# Reshaping a minibinder for a Moritella viscosa polyketide cyclase/dehydrase

The target, a polyketide cyclase/dehydrase sequence: MMEIKTEINIGASVKDVWKVFTDLNGHAEWNPFLTEINGSLNVGKAVDITVKLEGRKPEIAKVILKELKHEKEAVFLMNKWPLIKGRHYFRLESTSDNETKFIHGEVFTGLIPFFAGAKLYPLFHSAFESMNLALKNRIE

The starting minibinder: SLKQLIAALIMLRAFKKKELRELREELEKLKESPDPERIKEVEEEIRYTENSIDLIEMAIEAVRERAEKEAEEGGEGQ

Computed backbone of the complex, before any changes:
Amino acid sequence: MMEIKTEINIGASVKDVWKVFTDLNGHAEWNPFLTEINGSLNVGKAVDITVKLEGRKPEIAKVILKELKHEKEAVFLMNKWPLIKGRHYFRLESTSDNETKFIHGEVFTGLIPFFAGAKLYPLFHSAFESMNLALKNRIE
Amino acid sequence: SLKQLIAALIMLRAFKKKELRELREELEKLKESPDPERIKEVEEEIRYTENSIDLIEMAIEAVRERAEKEAEEGGEGQ
């Protein structure tokens, strides 16, 4: 098992953060990690994402939207068992009227994280932090 | 064993490469009798199969690196 959990404070309301985050087509303009997102935010439906990690070619992954709580949480499942499974989650917590804590994490299981987790962890952690900062910069 | 796991992953890769060839053949046949909805489905399956092959290759590399490190730590007779 390999778990990444990051967070960042964004000087904007949860409504404003959610609007930018859920504009799926807009990710191609600002997101260094999920460089293209195609699909719609319908629970139970697939979304195609292009994942970019430093030093690796971009990879297209199919994920399923499992949970969507308006202005609070989105959860996506990528399932390529036994190679890898990922539960990718995003949470918004209002810390004041114009400040949001953006929580960004993922739990990976399978052969790839079991054998290569130590090598992959810093790549994903850095990519998550880069996305978090880019989102902050996009909004602020 | 790690060697047995690598062998199993190589067999899985071969199976997926066969599936990819079959999908590409189906796509070529659709040129003669086009079905746009089926073309989209086959193109999606091709992309997902290619991603699966990339993941299998990543797994093979990871297991090989572990096997190489274990051989170095076990003291080669060299």

The site has two parts. The target's strands offer backbone and charged side chains around Asp48, Ile60 and Lys80, while a helical patch presents hydrophobic Ile112 and Phe115. The binder lays its second helix across both, and its first helix reaches the target's Phe115. Every replacement is in the binder, on the second helix unless noted.

All structures and changes in binding here are predicted, not measured.

## 1. Asn51Thr + Ala59Leu

Is Asn51Thr + Ala59Leu better than the start, worse, or a tie?

Result: Better, by prediction, and it becomes the current lead. Binder Ala59 touches only the target's Ile112, whereas leucine also reaches Leu111 and Phe115. Threonine keeps asparagine's hydrogen bond to the backbone of target Ile60. Fuller hydrophobic packing plausibly helps, though neither replacement is tested alone.

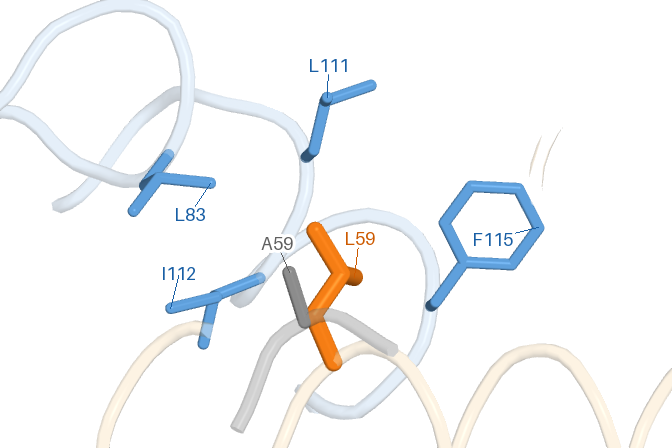
Ala59Leu, with the old side chain gray, the new one orange, and target Leu111, Ile112 and Phe115 blue. The close-ups each come from a single predicted structure, whose polar contacts are dashed; the text counts only contacts that most of the models share.

## 2. Thr51Tyr + Asp54Gln

Would you call Thr51Tyr + Asp54Gln favourable for binding?

Result: No, it is predicted to be unfavourable. Tyrosine rests against the target's Glu59, Ala61 and Lys80 but gives up the backbone hydrogen bond to Ile60. Glutamine loses aspartate's salt bridge to target Lys57. The added packing apparently cannot repay those polar links.

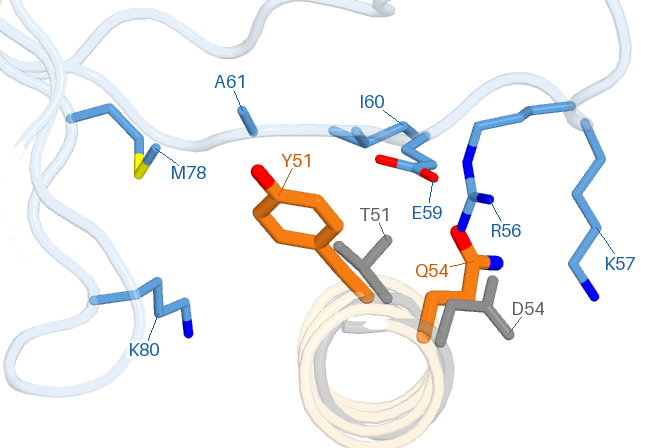
Thr51Tyr + Asp54Gln beside target Lys57, Glu59, Ile60 and Lys80.

## 3. Met58Arg + Ala62Tyr

Does Met58Arg + Ala62Tyr give the target a stronger partner than the current lead?

Result: No, a far weaker one is predicted. The original residues meet the target's Leu120, Phe115 and Ala116, while the variant cannot be placed reliably. Charge and bulk may both suit this hydrophobic surface poorly.

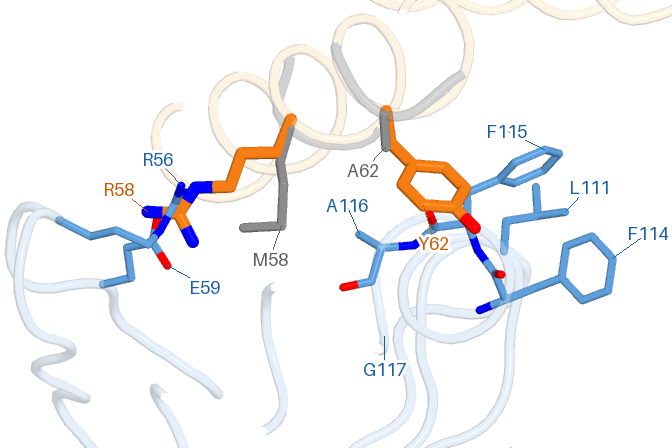
Met58Arg + Ala62Tyr laid onto the earlier design's pose, near target Arg56, Phe115 and Ala116.

## 4. Arg66Leu

Better, worse or tie: where does Arg66Leu belong?

Result: Worse, as computed. Both side chains lie against target Phe115, but only arginine hydrogen-bonds to the backbone of target Phe114. Leucine's side chain has no donor, which may explain the decline.

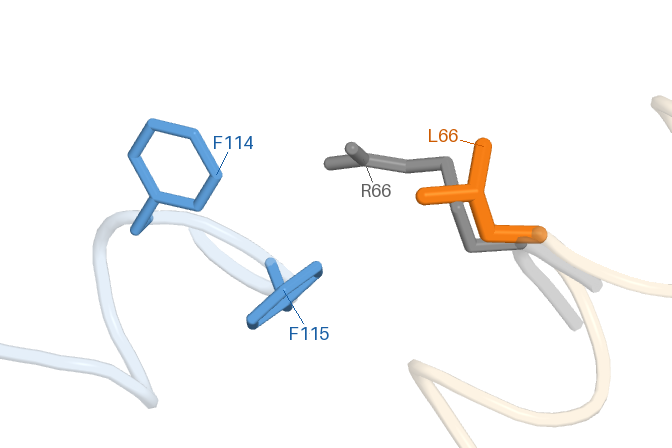
Arg66Leu beside target Phe114 and Phe115.

## 5. Leu59Ile + Val63Ile

Is Leu59Ile + Val63Ile a favourable change?

Result: No, the prediction is strongly unfavourable. Binder position 59 still meets the target's Leu111, Ile112 and Phe115, and position 63 still meets Phe115, so the contacts do not explain the drop. Even chemically similar replacements can be costly.

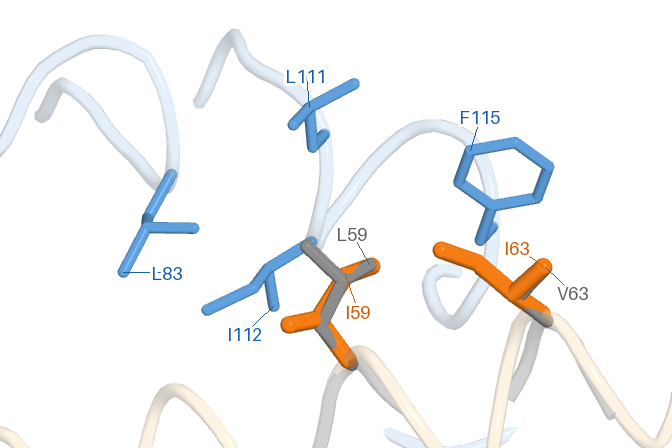
Leu59Ile + Val63Ile with target Leu111, Ile112 and Phe115.

## 6. Leu59Pro + Glu65Tyr

Would Leu59Pro + Glu65Tyr make a stronger partner?

Result: No, a much weaker one is expected. In the current lead, leucine covers the hydrophobic patch and glutamate forms a salt bridge with target Lys119. The variant has no dependable bound arrangement. Proline may distort the helix, and tyrosine lacks the charge for that bridge.

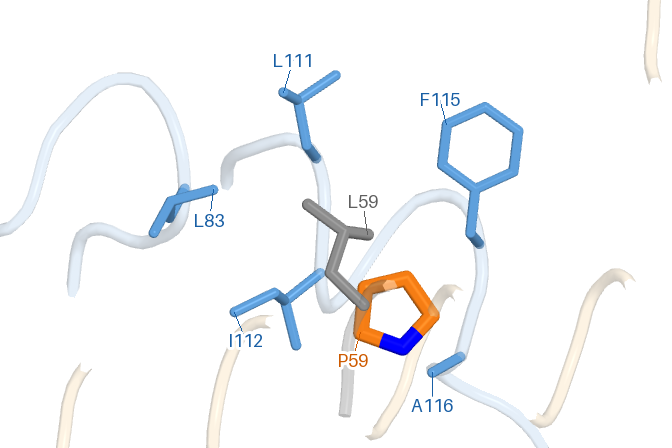
Leu59Pro near target Leu111, Ile112 and Phe115.

## 7. Tyr48Trp

How would you tag Tyr48Trp: better, worse or tie?

Result: Worse, in the prediction. Tyrosine hydrogen-bonds to the target's Asp48 and lies along its Ile60, Ala61 and Lys62. Tryptophan picks up target Lys80 but loses Asp48 and Ile60, suggesting that the smaller, hydroxyl-bearing ring fits these strands more closely.

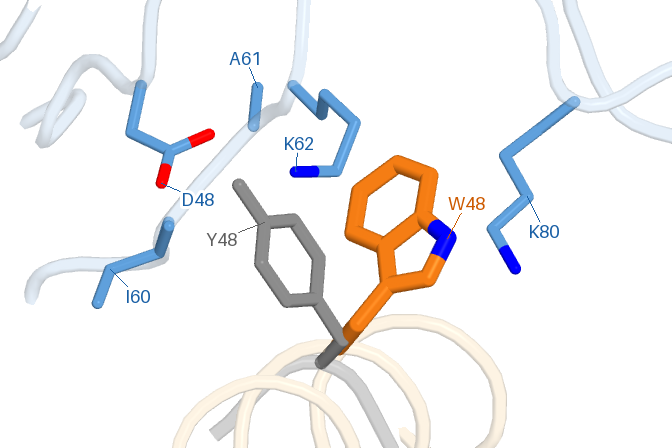
Tyr48Trp with target Asp48, Ile60, Lys62 and Lys80.

## 8. Ile56Leu + Leu59Thr

Does Ile56Leu + Leu59Thr favour binding?

Result: No, it is computed to be unfavourable. Both new side chains contact target Leu83, which binder Ile56 only grazes, but position 59 lets go of target Ile112 and Phe115. Short, polar threonine probably covers that patch too poorly.

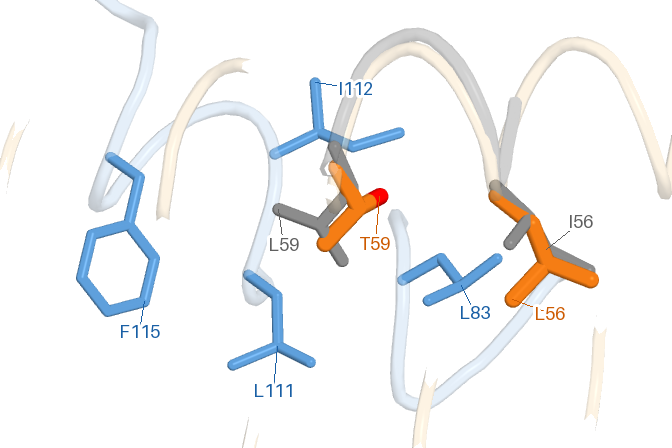
Ile56Leu + Leu59Thr beside target Leu83, Leu111, Ile112 and Phe115.

## 9. Arg47His + Leu59Ala

Does the target gain a stronger partner from Arg47His + Leu59Ala?

Result: No, a weaker one, as modelled. Histidine stays against target Ile60 but loses arginine's hydrogen bond to target Thr50. Alanine retains only a glancing contact with target Ile112 in the hydrophobic patch. Either loss could matter.

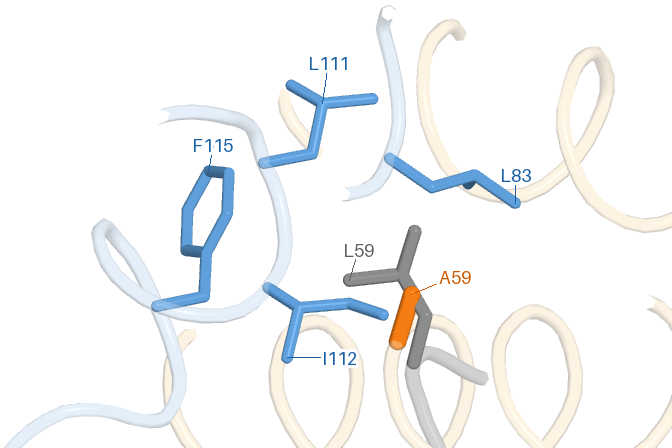
Leu59Ala with target Leu111, Ile112 and Phe115.

## 10. Leu55Gln

Is the Leu55Gln variant better, worse or level?

Result: Better, as computed, and it becomes the current lead. Glutamine keeps leucine's contact with target Ile112 and adds a hydrogen bond to target Lys80. Its carbon stem and polar tip seem to suit this boundary between hydrophobic and charged surfaces. The gain comes although binder Asp54 loses its salt bridge to target Lys57 in this model.

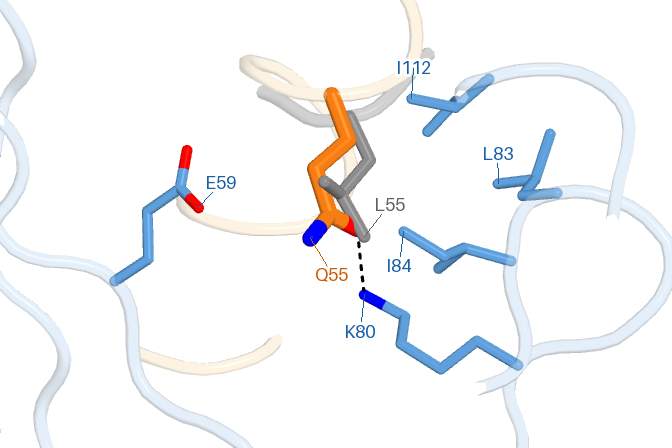
Leu55Gln near target Lys80 and Ile112.

## 11. Tyr48Leu

Would Tyr48Leu be a favourable replacement?

Result: No, it is predicted to be unfavourable. Leucine keeps target Ile60 but loses the hydrogen bond to the target's Asp48 and the packing against its Ala61 and Lys62. A new salt bridge from binder Glu44 to target Lys62 apparently does not make up for the missing ring and hydroxyl.

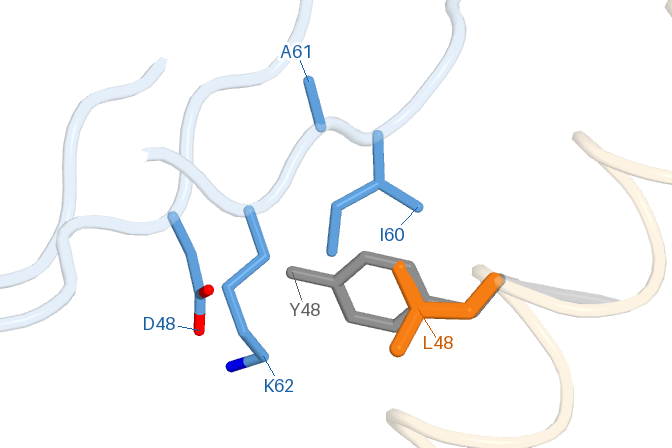
Tyr48Leu beside target Asp48, Ile60, Ala61 and Lys62.

## 12. Met11Arg + Met58Leu

Is Met11Arg + Met58Leu a stronger partner than the current lead?

Result: Yes, a stronger one is predicted, and both replacements are carried forward. Binder position 11, on the first helix, has no lasting target contact before or after. Binder Leu58 keeps methionine's contacts with target Arg56 and Leu120 and drops Ile112. The contacts do not explain the gain, and neither replacement can claim it alone.

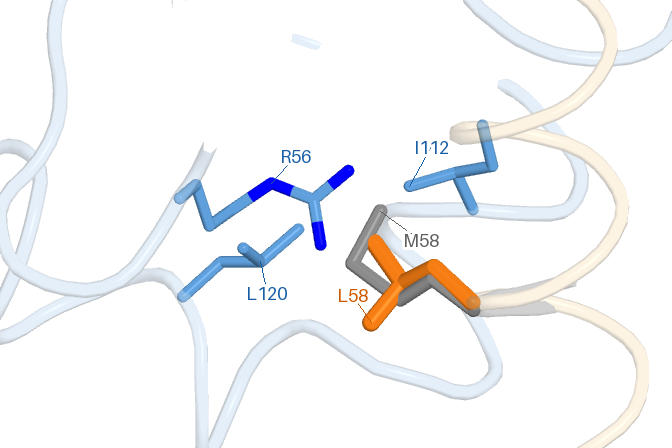
Met58Leu with target Arg56, Ile112 and Leu120.

## 13. Leu59Lys

Which label fits Leu59Lys: better, worse or tie?

Result: Far worse, by prediction. Leucine sits against the target's Leu111, Ile112 and Phe115, and with lysine no convincing complex emerges. The likely reason is the cost of burying a charge among hydrophobic side chains.

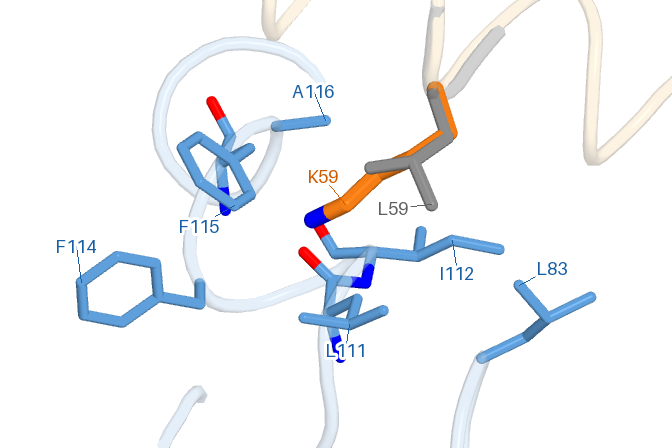
Leu59Lys laid onto the earlier design's pose, near target Leu111, Ile112 and Phe115.

## 14. Tyr48Leu + Ser52Asp

Is Tyr48Leu + Ser52Asp favourable for binding?

Result: Neutral, as predicted, so the current lead stays. Leucine again keeps only target Ile60, while aspartate turns serine's hydrogen bond with target Lys80 into a salt bridge. Since Tyr48Leu alone harms an earlier lead, the new charge pair may be offsetting that loss.

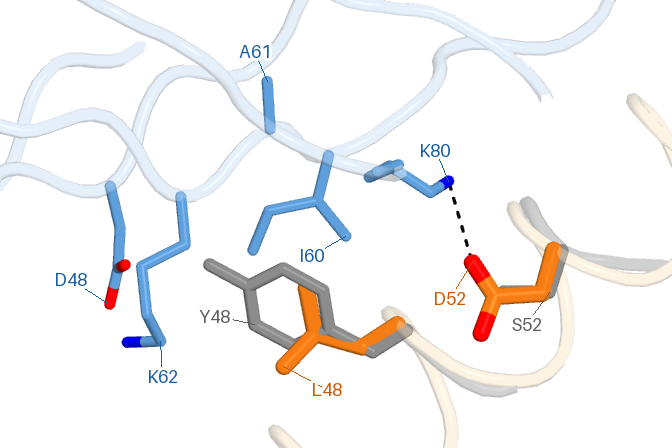
Tyr48Leu + Ser52Asp with target Asp48, Ile60 and Lys80.

## 15. Ala62Val + Glu65Gln

Does Ala62Val + Glu65Gln offer the target a stronger partner?

Result: No, a far weaker one, as computed. Valine touches target Phe115 and Ala116 just as alanine does, and glutamine loses only a faint contact with target Lys119. The contacts explain little, though branched valine may crowd the interface or destabilize the helix.

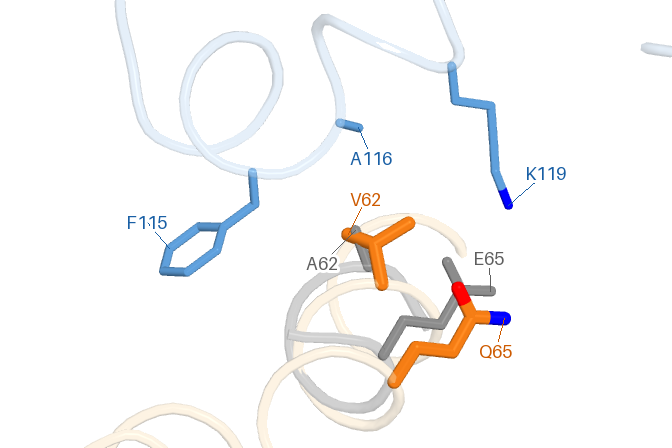
Ala62Val + Glu65Gln beside target Phe115, Ala116 and Lys119.

## 16. Phe15Ala

Does Phe15Ala come out better, worse or tied?

Result: A predicted tie, and the replacement is not kept. Neither side chain at this first-helix position makes steady contact with the target, which may be why removing the ring matters so little.

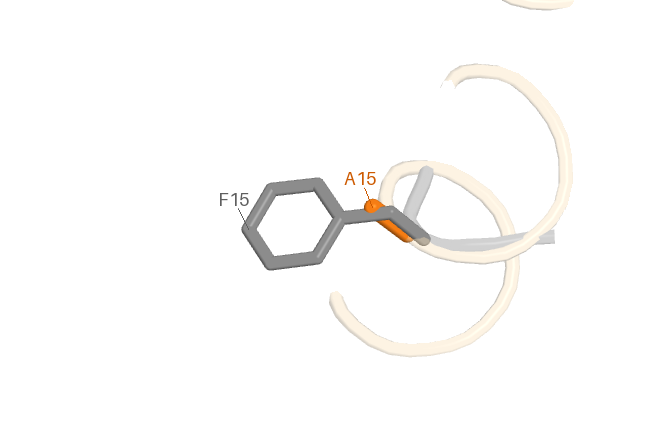
Phe15Ala, with no target residue near enough to draw.

## 17. Ser52Gln + Glu65Leu

Would you judge Ser52Gln + Glu65Leu favourable?

Result: No, it is modelled as very unfavourable. In the current lead, serine hydrogen-bonds to target Lys80 and glutamate brushes target Lys119. The variant's placement is too uncertain to reveal new contacts or assign blame.

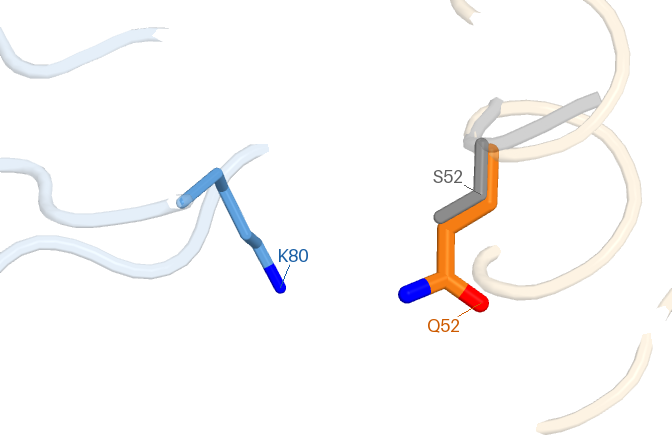
Ser52Gln beside target Lys80.

## 18. Leu5Met + Leu59Met

Could Leu5Met + Leu59Met make a stronger partner?

Result: No, a much weaker one is predicted. Both binder leucines, Leu5 from the first helix, touch target Phe115, and the variant finds no trustworthy position on the target. Methionine is hydrophobic too, so leucine's shape or lower flexibility may matter at one or both positions.

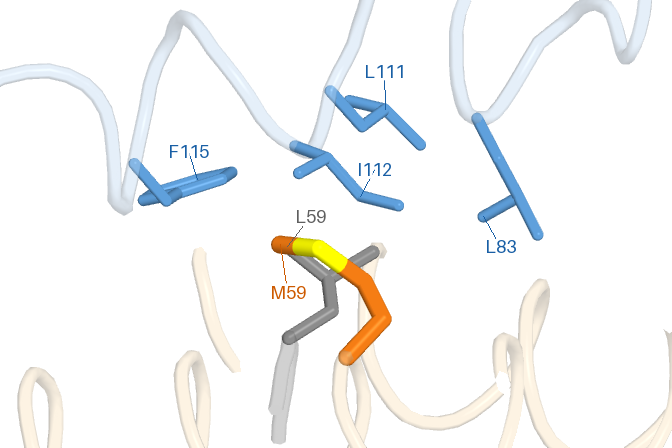
Leu59Met with target Leu111, Ile112 and Phe115.

## 19. Ala62Glu

What is your call on Ala62Glu: better, worse or tie?

Result: Worse, as modelled. Glutamate keeps alanine's contacts with target Phe115 and Ala116 and adds a salt bridge to target Lys119. Fitting a larger, charged group beside the hydrophobic patch may cost more than the bridge returns.

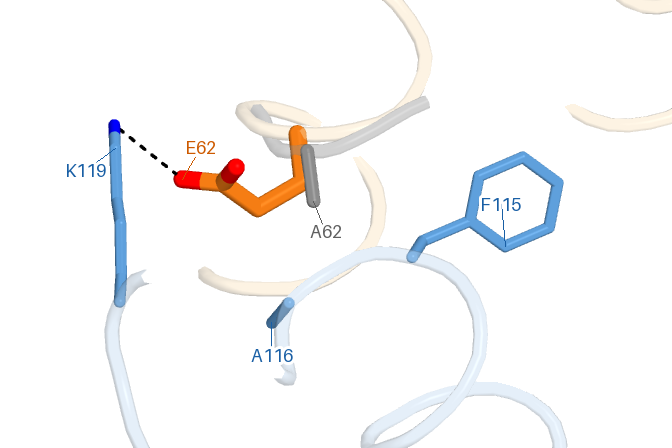
Ala62Glu near target Phe115, Ala116 and Lys119.

## What the target wants

The best design overall is variant 12: SLKQLIAALIRLRAFKKKELRELREELEKLKESPDPERIKEVEEEIRYTETSIDQIELLIEAVRERAEKEAEEGGEGQ

It carries Met11Arg + Asn51Thr + Leu55Gln + Met58Leu + Ala59Leu and is predicted to be far better than the start, with a confidently modelled interface.

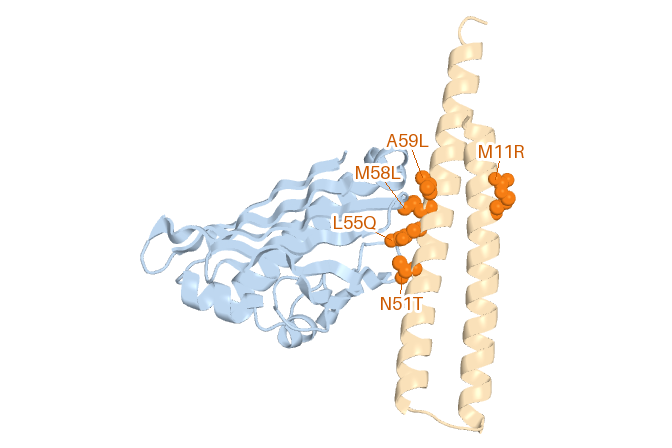
The whole final complex, target pale blue and binder pale orange, with side chains that differ from the start as orange spheres.

On the target's helical patch, the predictions favour leucine at binder position 59, against Leu111, Ile112 and Phe115. Every variant that replaces it fares worse, though only lysine is tested alone. The binder's Leu2, Leu5, Ala62, Val63 and Arg66 also gather around target Phe115, and its Leu58 meets target Arg56 and Leu120. Position 62 appears to need a small side chain.

Along the strands, the predictions favour well-placed polar groups: binder Tyr48 bonding to target Asp48, binder Thr51 to the backbone of target Ile60, and binder Ser52 and Gln55 to target Lys80. Binder Asp54 also pairs with target Lys57 in the final model.

They argue against lysine at binder position 59, glutamate at 62, leucine at 66, and exchanging Tyr48 alone for leucine or tryptophan. Overall, they favour closely fitted hydrophobic side chains on the patch, with hydrogen bonds preserved around it.